# Reading a nanobody interface, one swap at a time

The target is a DUF4440 domain-containing protein from Alcanivorax, and the binder is a nanobody; residues are numbered straight along each chain as shown.

Target: MGQVLTGRRISAYLLLIMLQGLLAACDNTPPEQAIKDALAEIETAIEDGDTGTVMDRLSDNVAIERRGRTLQRKDIHRTLVGIFFRYPNRNLTFTRIQIDLDPVTQKQARVQFTALAWGGKNVLPDDADSYQVDSHWIQDGGWKIESLIN

Starting nanobody: QVQLVESGGGLVQAGGSLTLSCVASGRIDIVETMGWFRQAPGKEREFVAAIALDGGSTNYADSVKGRFTISRDDAKNTVYLQMNSLKPEETAVYYCAASLIFTRDYDPVLFIYWGQGTQVTVSS

Predicted starting complex, target first:
């Protein structure tokens, strides 16, 4: 929204500067709540088909491991794009969230949760698939997933 | 990250047989499913056969069941397609493909690595 179309664009720049200052000065969200907020953001991004927001919650060095196999960040992204294209009606919820915060640094956490997934927004979740997730998170410009073990 | 190279295509008479090979290299330990697809001129790419690399379960398009067999040789990182009783309508470019997920939905969009293809021509 930085286009030079009207005088109102100059006022928008000033507002963005003030908002950035407020965000930096006031972010004291407890780590456990910040992780829950990040999980909710991932839920919404998956349902909306927003692969960019999902990838932004993965660390640069993310390692997703399943049965001794690891996926690199680019492989995760390409797979998500394919899945979202193939299955446009996505429903997901995270439940039974358990957060074990590193008490020394408070910048690392083990996060365990159940992911329930089902198809179609017009369908009840009586056929939901259930996945147990065990993940390691780091705080690095926001809370991000560094590894997953399914 | 995964490279796939097909071979074994060629010209064969109707009723004949061919074996296609697909050699995988690179980070092949991340692959969950390997498959064969084919594309005839003017047609969409269609599923032929797939094999899950964990457990070895196989699946086939209805049109090839009983005539085609997919198999693998883990020592050579190679997947094979044995094609018997070939029909002229099976003339196509055959592609090897790999998916990083276990799936029984063989839509090509779920396969993120592809070979260059090998031509199979079945003369009547």
């Amino acid at each position: 929204m930085g286009q030079v179309l009207t005088g109102r664009r100059i006022s928008a720049y000033l507002l963005l500067i003030m908002l950035q200052g407020l965000l930096a000065a006031c972010d004291n969200t407890p780590p456990e709540q910040a992780i829950k907020d990040a999980l909710a953001e991932i839920e919404t991004a998956i349902e909306d088909g927003d692969t960019g927001t999902v990838m932004d919650r993965l660390s640069d060095n993310v390692a997703i491991e399943r049965r001794g196999r690891t996926l690199q960040r680019k492989d995760i992204h390409r797979t998500l794009v394919g899945i979202f294209f193939r299955y446009p009606n996505r429903n997901l919820t995270f439940t039974r969230i358990q957060i074990d915060l590193d008490p020394v640094t408070q910048k690392q956490a083990r996060v365990q949760f159940t992911a329930l997934a089902w198809g179609g927004k017009n369908v009840l979740p009586d056929d939901a698939d259930s996945y147990q997730v065990d993940s390691h998170w780091i705080q690095d410009g926001g809370w991000k997933i560094e590894s997953l073990i399914n | 990250q995964v490279q796939l190279v097909e071979s074994g295509g060629g010209l064969v008479q109707a009723g004949g047989s061919l074996t296609l090979s697909c050699v995988a290299s690179g980070r092949i330990d991340i692959v969950e499913t390997m498959g064969w697809f084919r594309q005839a001129p003017g047609k969409e790419r269609e599923f032929v056969a797939a094999i899950a690399l964990d457990g070895g379960s196989t699946n086939y398009a209805d049109s090839v069941k009983g005539r085609f067999t997919i198999s693998r040789d883990d020592a050579k990182n190679t997947v094979y397609l044995q094609m018997n009783s070939l029909k002229p309508e099976e003339t196509a470019v055959y592609y090897c493909a790999a998916s990083l997920i276990f799936t029984r939905d063989y839509d090509p969009v779920l396969f993120i690595y592809w070979g260059q293809g090998t031509q199979v021509t079945v003369s009547s």

Every structure and every binding effect described here is a computed prediction, and nothing has been measured.

## 1. Met34Val/Ala52Gly/Ile112Val

What happens when three binder residues are trimmed at once? Met34 in CDR1 and Ala52 in CDR2 have no steady contact with the target. Ile112 in CDR3 does: it lies against the target's Arg78 and forms a backbone hydrogen bond to it.

The result is a large predicted gain, and all three swaps carry forward into the baseline. Val112 still touches Arg78 but without the hydrogen bond, and the binder's Gln1 loses its bond to the target's Gln72. Elsewhere, the binder's Glu32 now reaches Arg69 and its Phe102 meets Arg67. These modest changes don't fully explain so large a gain, and the step cannot say which swap earns it.

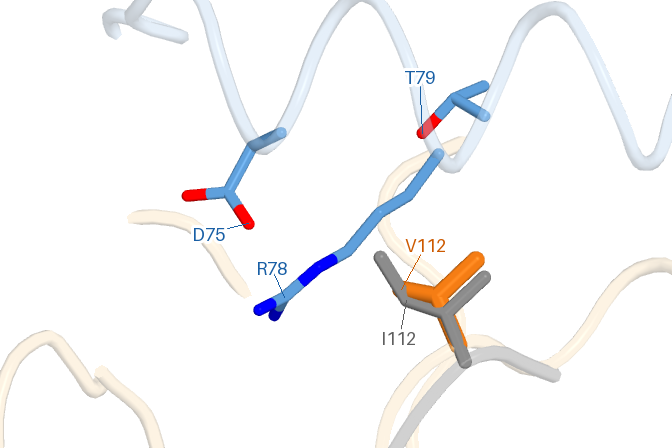
Ile112Val near the target's Asp75, Arg78 and Thr79, with the old side chain in gray, the new one in orange and target residues in blue. Throughout, dashed lines are the polar contacts of just the one model drawn; the text counts only contacts that most of the models share.

## 2. Asp29Leu/Asp54Asn/Tyr113Val

Can the binder give up two acids and a tyrosine? In CDR1, Asp29 only grazes the target's Arg69. In CDR2, Asp54 forms a salt bridge with Arg67. In CDR3, Tyr113 contacts Asp75 and Arg78 and hydrogen-bonds to both.

The trio comes out far behind in the prediction, so the baseline stays put. The binder shifts on the target: Leu29 now rests on Asp75, Asn54 has only a faint contact with Arg67, and Val113 has no steady contact. Arg27 and Val31 also lose their hydrogen bonds. One likely factor is that valine cannot replace tyrosine's polar group, though the three swaps are not separated.

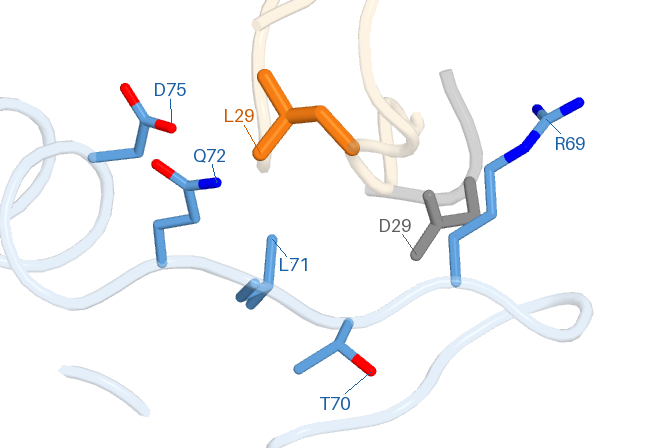
Asp29Leu near the target's Arg69, Thr70, Leu71, Gln72 and Asp75, with the old binder laid onto the new pose.

## 3. Asp29Ser/Asp54Asn/Leu110Phe

Suppose Asp29 becomes a small polar residue, Asp54 again becomes asparagine, and a CDR3 leucine becomes aromatic. Leu110 sits against the target's Ile83, Arg86 and Tyr87; the two aspartates have the roles described above. Does a bigger greasy side chain at 110 help?

By the score, this version is far inferior to the baseline, which is kept. The model also loses its confident placement of the binder, leaving no new contacts to interpret. Phenylalanine's extra bulk may be hard to fit at 110, but either of the other swaps could share the blame.

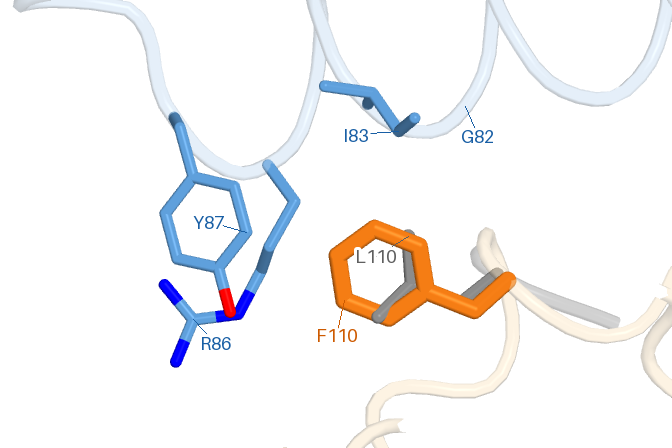
Leu110Phe near the target's Gly82, Ile83, Arg86 and Tyr87.

## 4. Val31Pro

Here is a single swap in CDR1. Val31 meets the target through its backbone, with a hydrogen bond to Arg69. If the side chain isn't making the contact, does it matter which residue stands there?

It does: the prediction shows a large loss, and the baseline is unchanged. Pro31 has no steady contact, and the binder shifts. Arg27 loses its bond to the backbone of Thr70, while Ile30 and Glu32 lose their contacts with Leu71 and Arg69. New hydrogen bonds from Gln1 to Lys74 and from the backbone of Val112 to Arg78 don't make up for this. Proline's rigid backbone probably disturbs a position that works through its backbone.

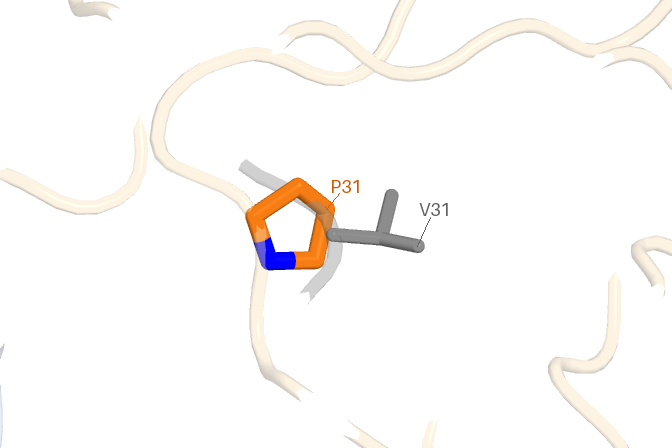
Val31Pro in CDR1, where no target residue is close enough to be drawn.

## 5. Ile30Leu/Phe102Glu/Asp105Gln

How much can change across two loops? Ile30 in CDR1 touches the target's Leu71. In CDR3, Phe102 lies on Arg67, while Asp105 forms a salt bridge with Arg86 and a hydrogen bond with Tyr87. The swaps keep 30 greasy, make 102 acidic and remove the charge at 105.

Compared with the baseline, the variant falls far behind in the prediction and is not carried forward. No reliable pose emerges, so its contacts can't be read. Glutamine is polar but uncharged, so losing the charge pairing with Arg86 is a plausible cause; the other two swaps remain possible contributors.

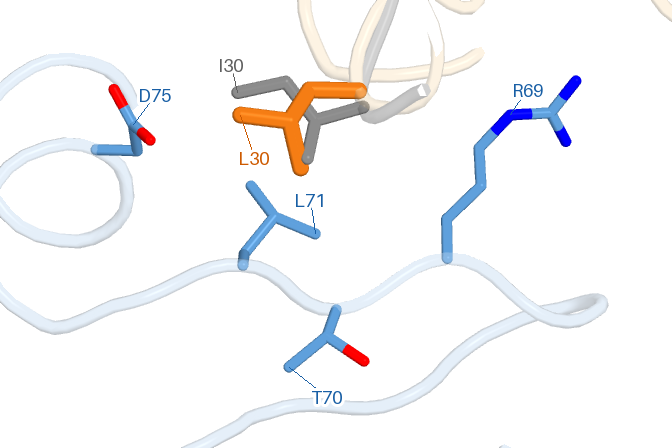
Ile30Leu near the target's Arg69, Thr70, Leu71 and Asp75.

## 6. Asp29Asn/Ile30Thr/Tyr113Lys

What if CDR1 becomes more polar and CDR3 gains a positive charge? Asp29 still only brushes Arg69, Ile30 covers Leu71, and Tyr113 bonds to both Asp75 and Arg78 on the target.

A large predicted loss follows, and the baseline stands. Thr30 keeps touching Leu71, and Asn29 lightly meets Gly68 and Arg69, so CDR1 looks little disturbed. Lys113, however, ends up close to Arg78, and Glu32 and Phe102 lose their contacts with Arg69 and Arg67. Repulsion between the two positive charges is a reasonable suspect, though not an isolated one.

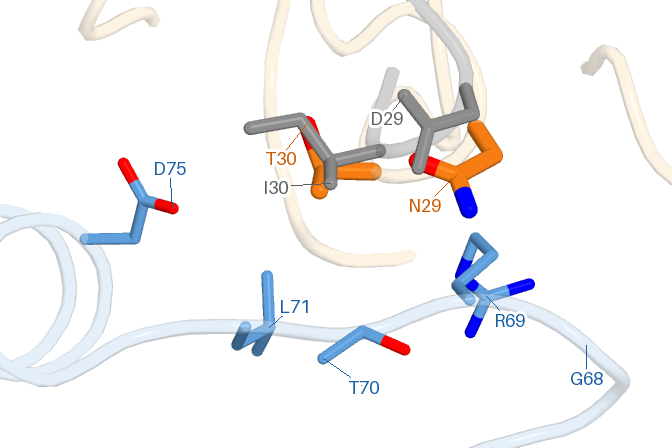
Ile30Thr and Asp29Asn near the target's Gly68, Arg69, Thr70, Leu71 and Asp75.

## 7. Ile101Gly/Phe102Arg/Asp105Asn

Now three CDR3 positions change together. Ile101 nestles against the target's Ile83, Phe102 lies on Arg67, and Asp105 pairs with Arg86 and Tyr87. Glycine removes a side chain, arginine adds charge, and asparagine keeps roughly the size of aspartate without its charge. Can the loop absorb all that?

The score puts the variant far below the baseline, which remains in place. The binder is no longer placed with confidence. Bringing Arg102 toward the target's Arg67 likely sets like charges against each other, but the step cannot weigh that against the other two changes.

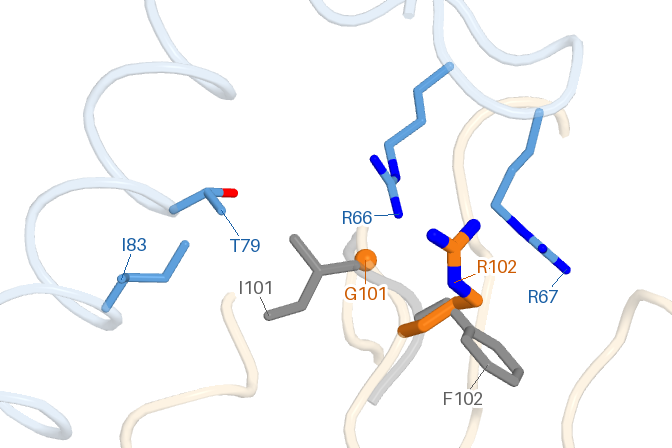
Phe102Arg and Ile101Gly near the target's Arg66, Arg67, Thr79 and Ile83, with the variant laid onto the earlier design's pose.

## 8. Asp54Ser

Asp54 in CDR2 forms a salt bridge with the target's Arg67. Serine is smaller and uncharged, but still polar. With nothing else altered, what is that salt bridge worth?

Very little, it seems: the two designs come out about level in the prediction, and the baseline keeps Asp54. Ser54 makes a hydrogen bond to Arg69 instead. That new polar contact may offset the lost charge pairing.

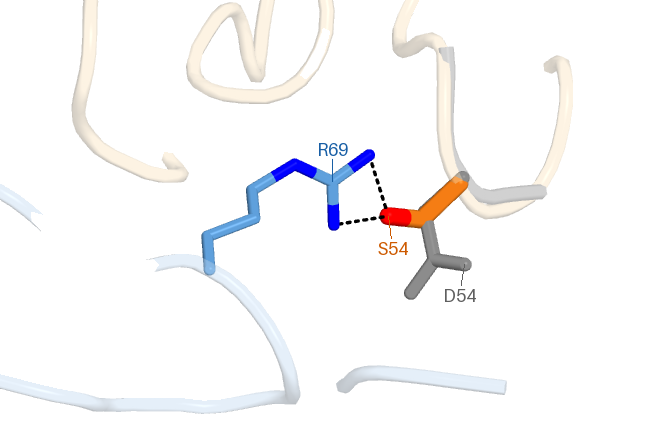
Asp54Ser near the target's Arg69, with the old binder laid onto the new pose.

## 9. Arg27Lys/Leu53Met/Leu110Phe

Two of these swaps look conservative. Arg27 in CDR1 hydrogen-bonds to the backbone of the target's Thr70 and to Gln72, and lysine keeps its positive charge. Leu53 in CDR2 merely skims Arg69, and methionine stays greasy. Leu110 again becomes phenylalanine, facing Ile83, Arg86 and Tyr87. Is the set mild enough?

It is not: a large predicted loss leaves the baseline as it was, again without a dependable pose. Leu110Phe has now appeared in two losing sets with different partners, which strengthens the suspicion that its bulk is unwelcome. Neither set proves it.

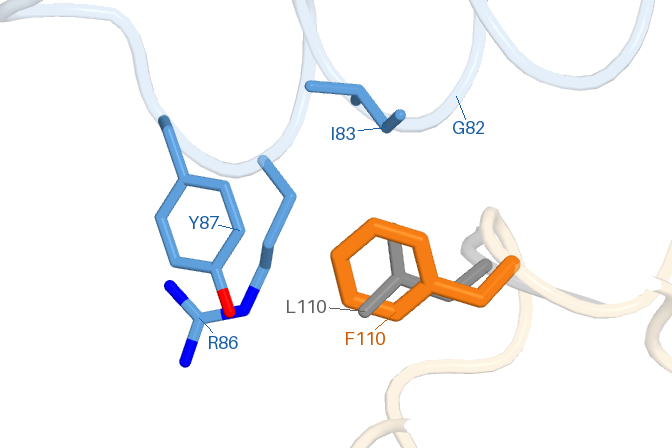
Leu110Phe, here alongside Arg27Lys and Leu53Met, near the target's Gly82, Ile83, Arg86 and Tyr87.

## 10. Arg27Gln/Thr103Glu/Val109Leu

This time Arg27 loses its charge altogether, putting its bonds to Thr70 and Gln72 at risk. In CDR3, Thr103 has slight contact with the target's Tyr87 and becomes acidic, while Val109, which rests on Phe85 and Arg86, grows slightly. Where does the balance fall?

Almost exactly even: the set is neither superior nor inferior by the score, and the baseline is retained. Gln27 has no steady contact, Glu103 still just reaches Tyr87, and Leu109 keeps both of its neighbors. Arg27's bonds may therefore be dispensable, although a small benefit from another swap could be hiding a cost.

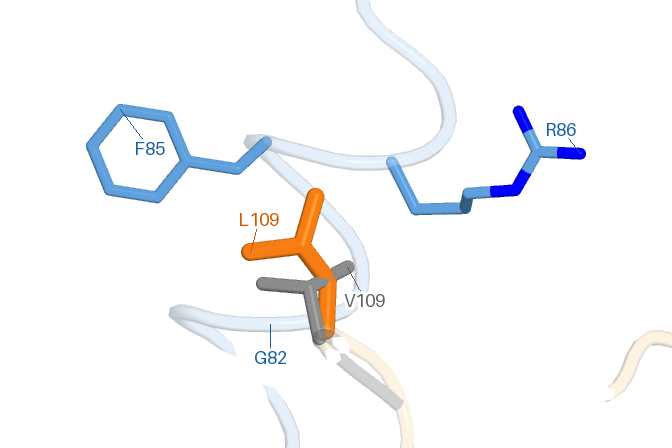
Val109Leu near the target's Gly82, Phe85 and Arg86.

## 11. Asp105Met

Asp105 has changed before, but always in company. Here it changes alone, from a short acid to a longer, uncharged, greasy side chain. At stake are its salt bridge with the target's Arg86 and its hydrogen bond with Tyr87. Can methionine make up for them?

The prediction says no, with a large loss, and the baseline holds. The model finds no trustworthy placement. Since nothing else changes, the loss belongs to this position, most likely because methionine cannot pair with Arg86's charge.

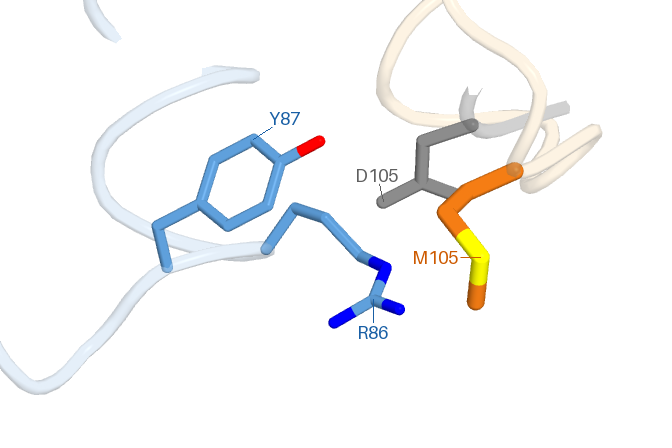
Asp105Met near the target's Arg86 and Tyr87.

## 12. Leu100Phe

Leu100 in CDR3 sits against the target's Leu71 and Asp75. Phenylalanine is also greasy, but larger, flat and aromatic. Does more surface mean more contact?

Not here: the swap comes out far behind in the prediction, and Leu100 stays in the baseline. The pose becomes too uncertain to show what Phe100 would touch. The likely problem is size, since greasy character is kept.

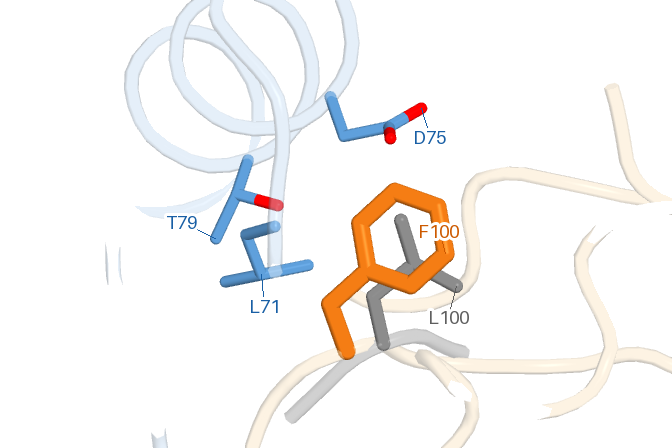
Leu100Phe near the target's Leu71, Asp75 and Thr79.

## 13. Ile101Leu

Next door, Ile101 touches the target's Ile83. Leucine has the same number of atoms, arranged differently. Can so small a change register?

It can: the swap earns a clear predicted gain, and Leu101 joins the baseline. The new side chain keeps Ile83 and adds Thr79. Leucine's different shape probably lets it cover a little more of the target's surface.

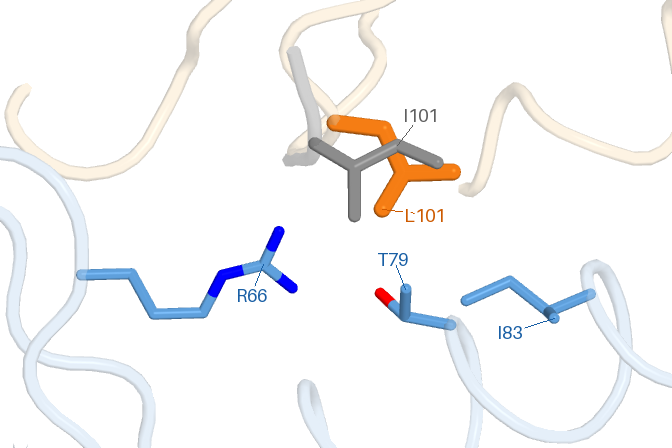
Ile101Leu near the target's Arg66, Thr79 and Ile83.

## 14. Val31Ile

Position 31 returns, this time with a slightly larger side chain and no proline. Val31 still offers its backbone hydrogen bond to the target's Arg69. Does the added bulk matter?

There is essentially no predicted difference, and the baseline keeps valine. Ile31 makes the same backbone bond, which fits the idea that the backbone matters more here than the exact side chain.

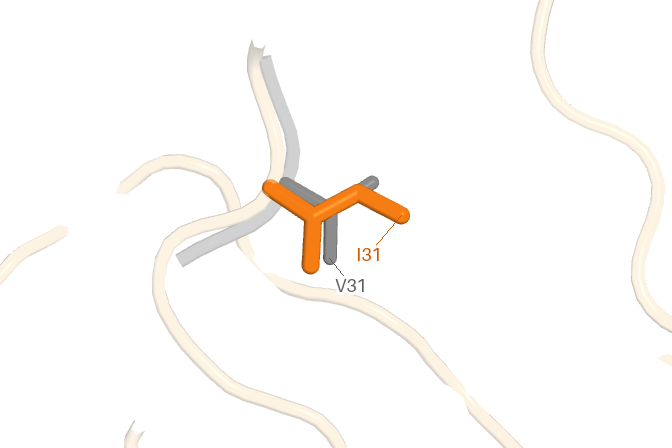
Val31Ile in CDR1, where no target residue is close enough to be drawn.

## 15. Val31Ile/Phe102His/Leu110Pro

Finally, Val31Ile is joined by two CDR3 swaps. Phe102 lies on the target's Arg67, and Leu110 contacts Ile83, Arg86 and Tyr87. Histidine is smaller and more polar than phenylalanine; proline is more rigid than leucine. What does the combination do?

It suffers a large predicted loss, with no firm pose, and the baseline survives. Val31Ile alone is neutral, so suspicion falls on the other two. Proline may bend the loop out of shape, but His102 is not cleared.

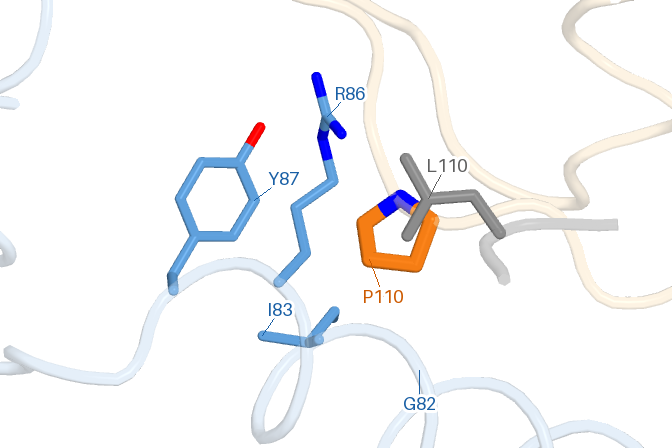
Leu110Pro near the target's Gly82, Ile83, Arg86 and Tyr87.

## The final design

The overall best is the starting nanobody with Met34Val, Ala52Gly, Ile112Val and Ile101Leu, and it is far superior to the start by the score.

Final nanobody: QVQLVESGGGLVQAGGSLTLSCVASGRIDIVETVGWFRQAPGKEREFVAAIGLDGGSTNYADSVKGRFTISRDDAKNTVYLQMNSLKPEETAVYYCAASLLFTRDYDPVLFVYWGQGTQVTVSS

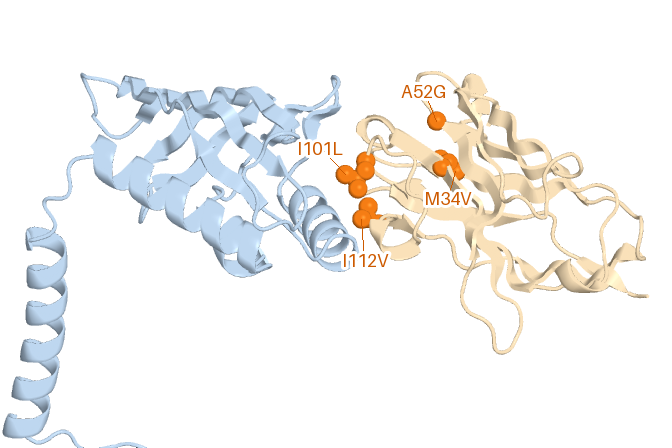
The whole final complex, with the target in pale blue, the binder in pale orange and the side chains that differ from the start as orange spheres.

## What this target wants from a binder

The predictions favor a binder that brings acids to an arginine-rich surface and fits compact greasy side chains between them. Position 105 is the clearest case: keep aspartate facing the target's Arg86, because methionine alone fails and both glutamine and asparagine sit in losing sets. Glu32 and Asp107 also pair with target arginines, but are never tested. Asp54 is more forgiving, since serine does equally well.

Among the greasy positions, 100 favors leucine over phenylalanine, and 101 favors leucine over isoleucine. Leucine also looks best at 110, where phenylalanine and proline appear only in losing sets, though never alone. The same caution applies to Phe102, whose glutamate, arginine and histidine replacements all come in losing groups, and to Tyr113, where valine and lysine do.

At 31, valine or isoleucine preserves the backbone bond to Arg69, and proline should be avoided. Elsewhere, be wary of adding positive charge near the target's arginines, and of assuming that a larger side chain will find more to hold.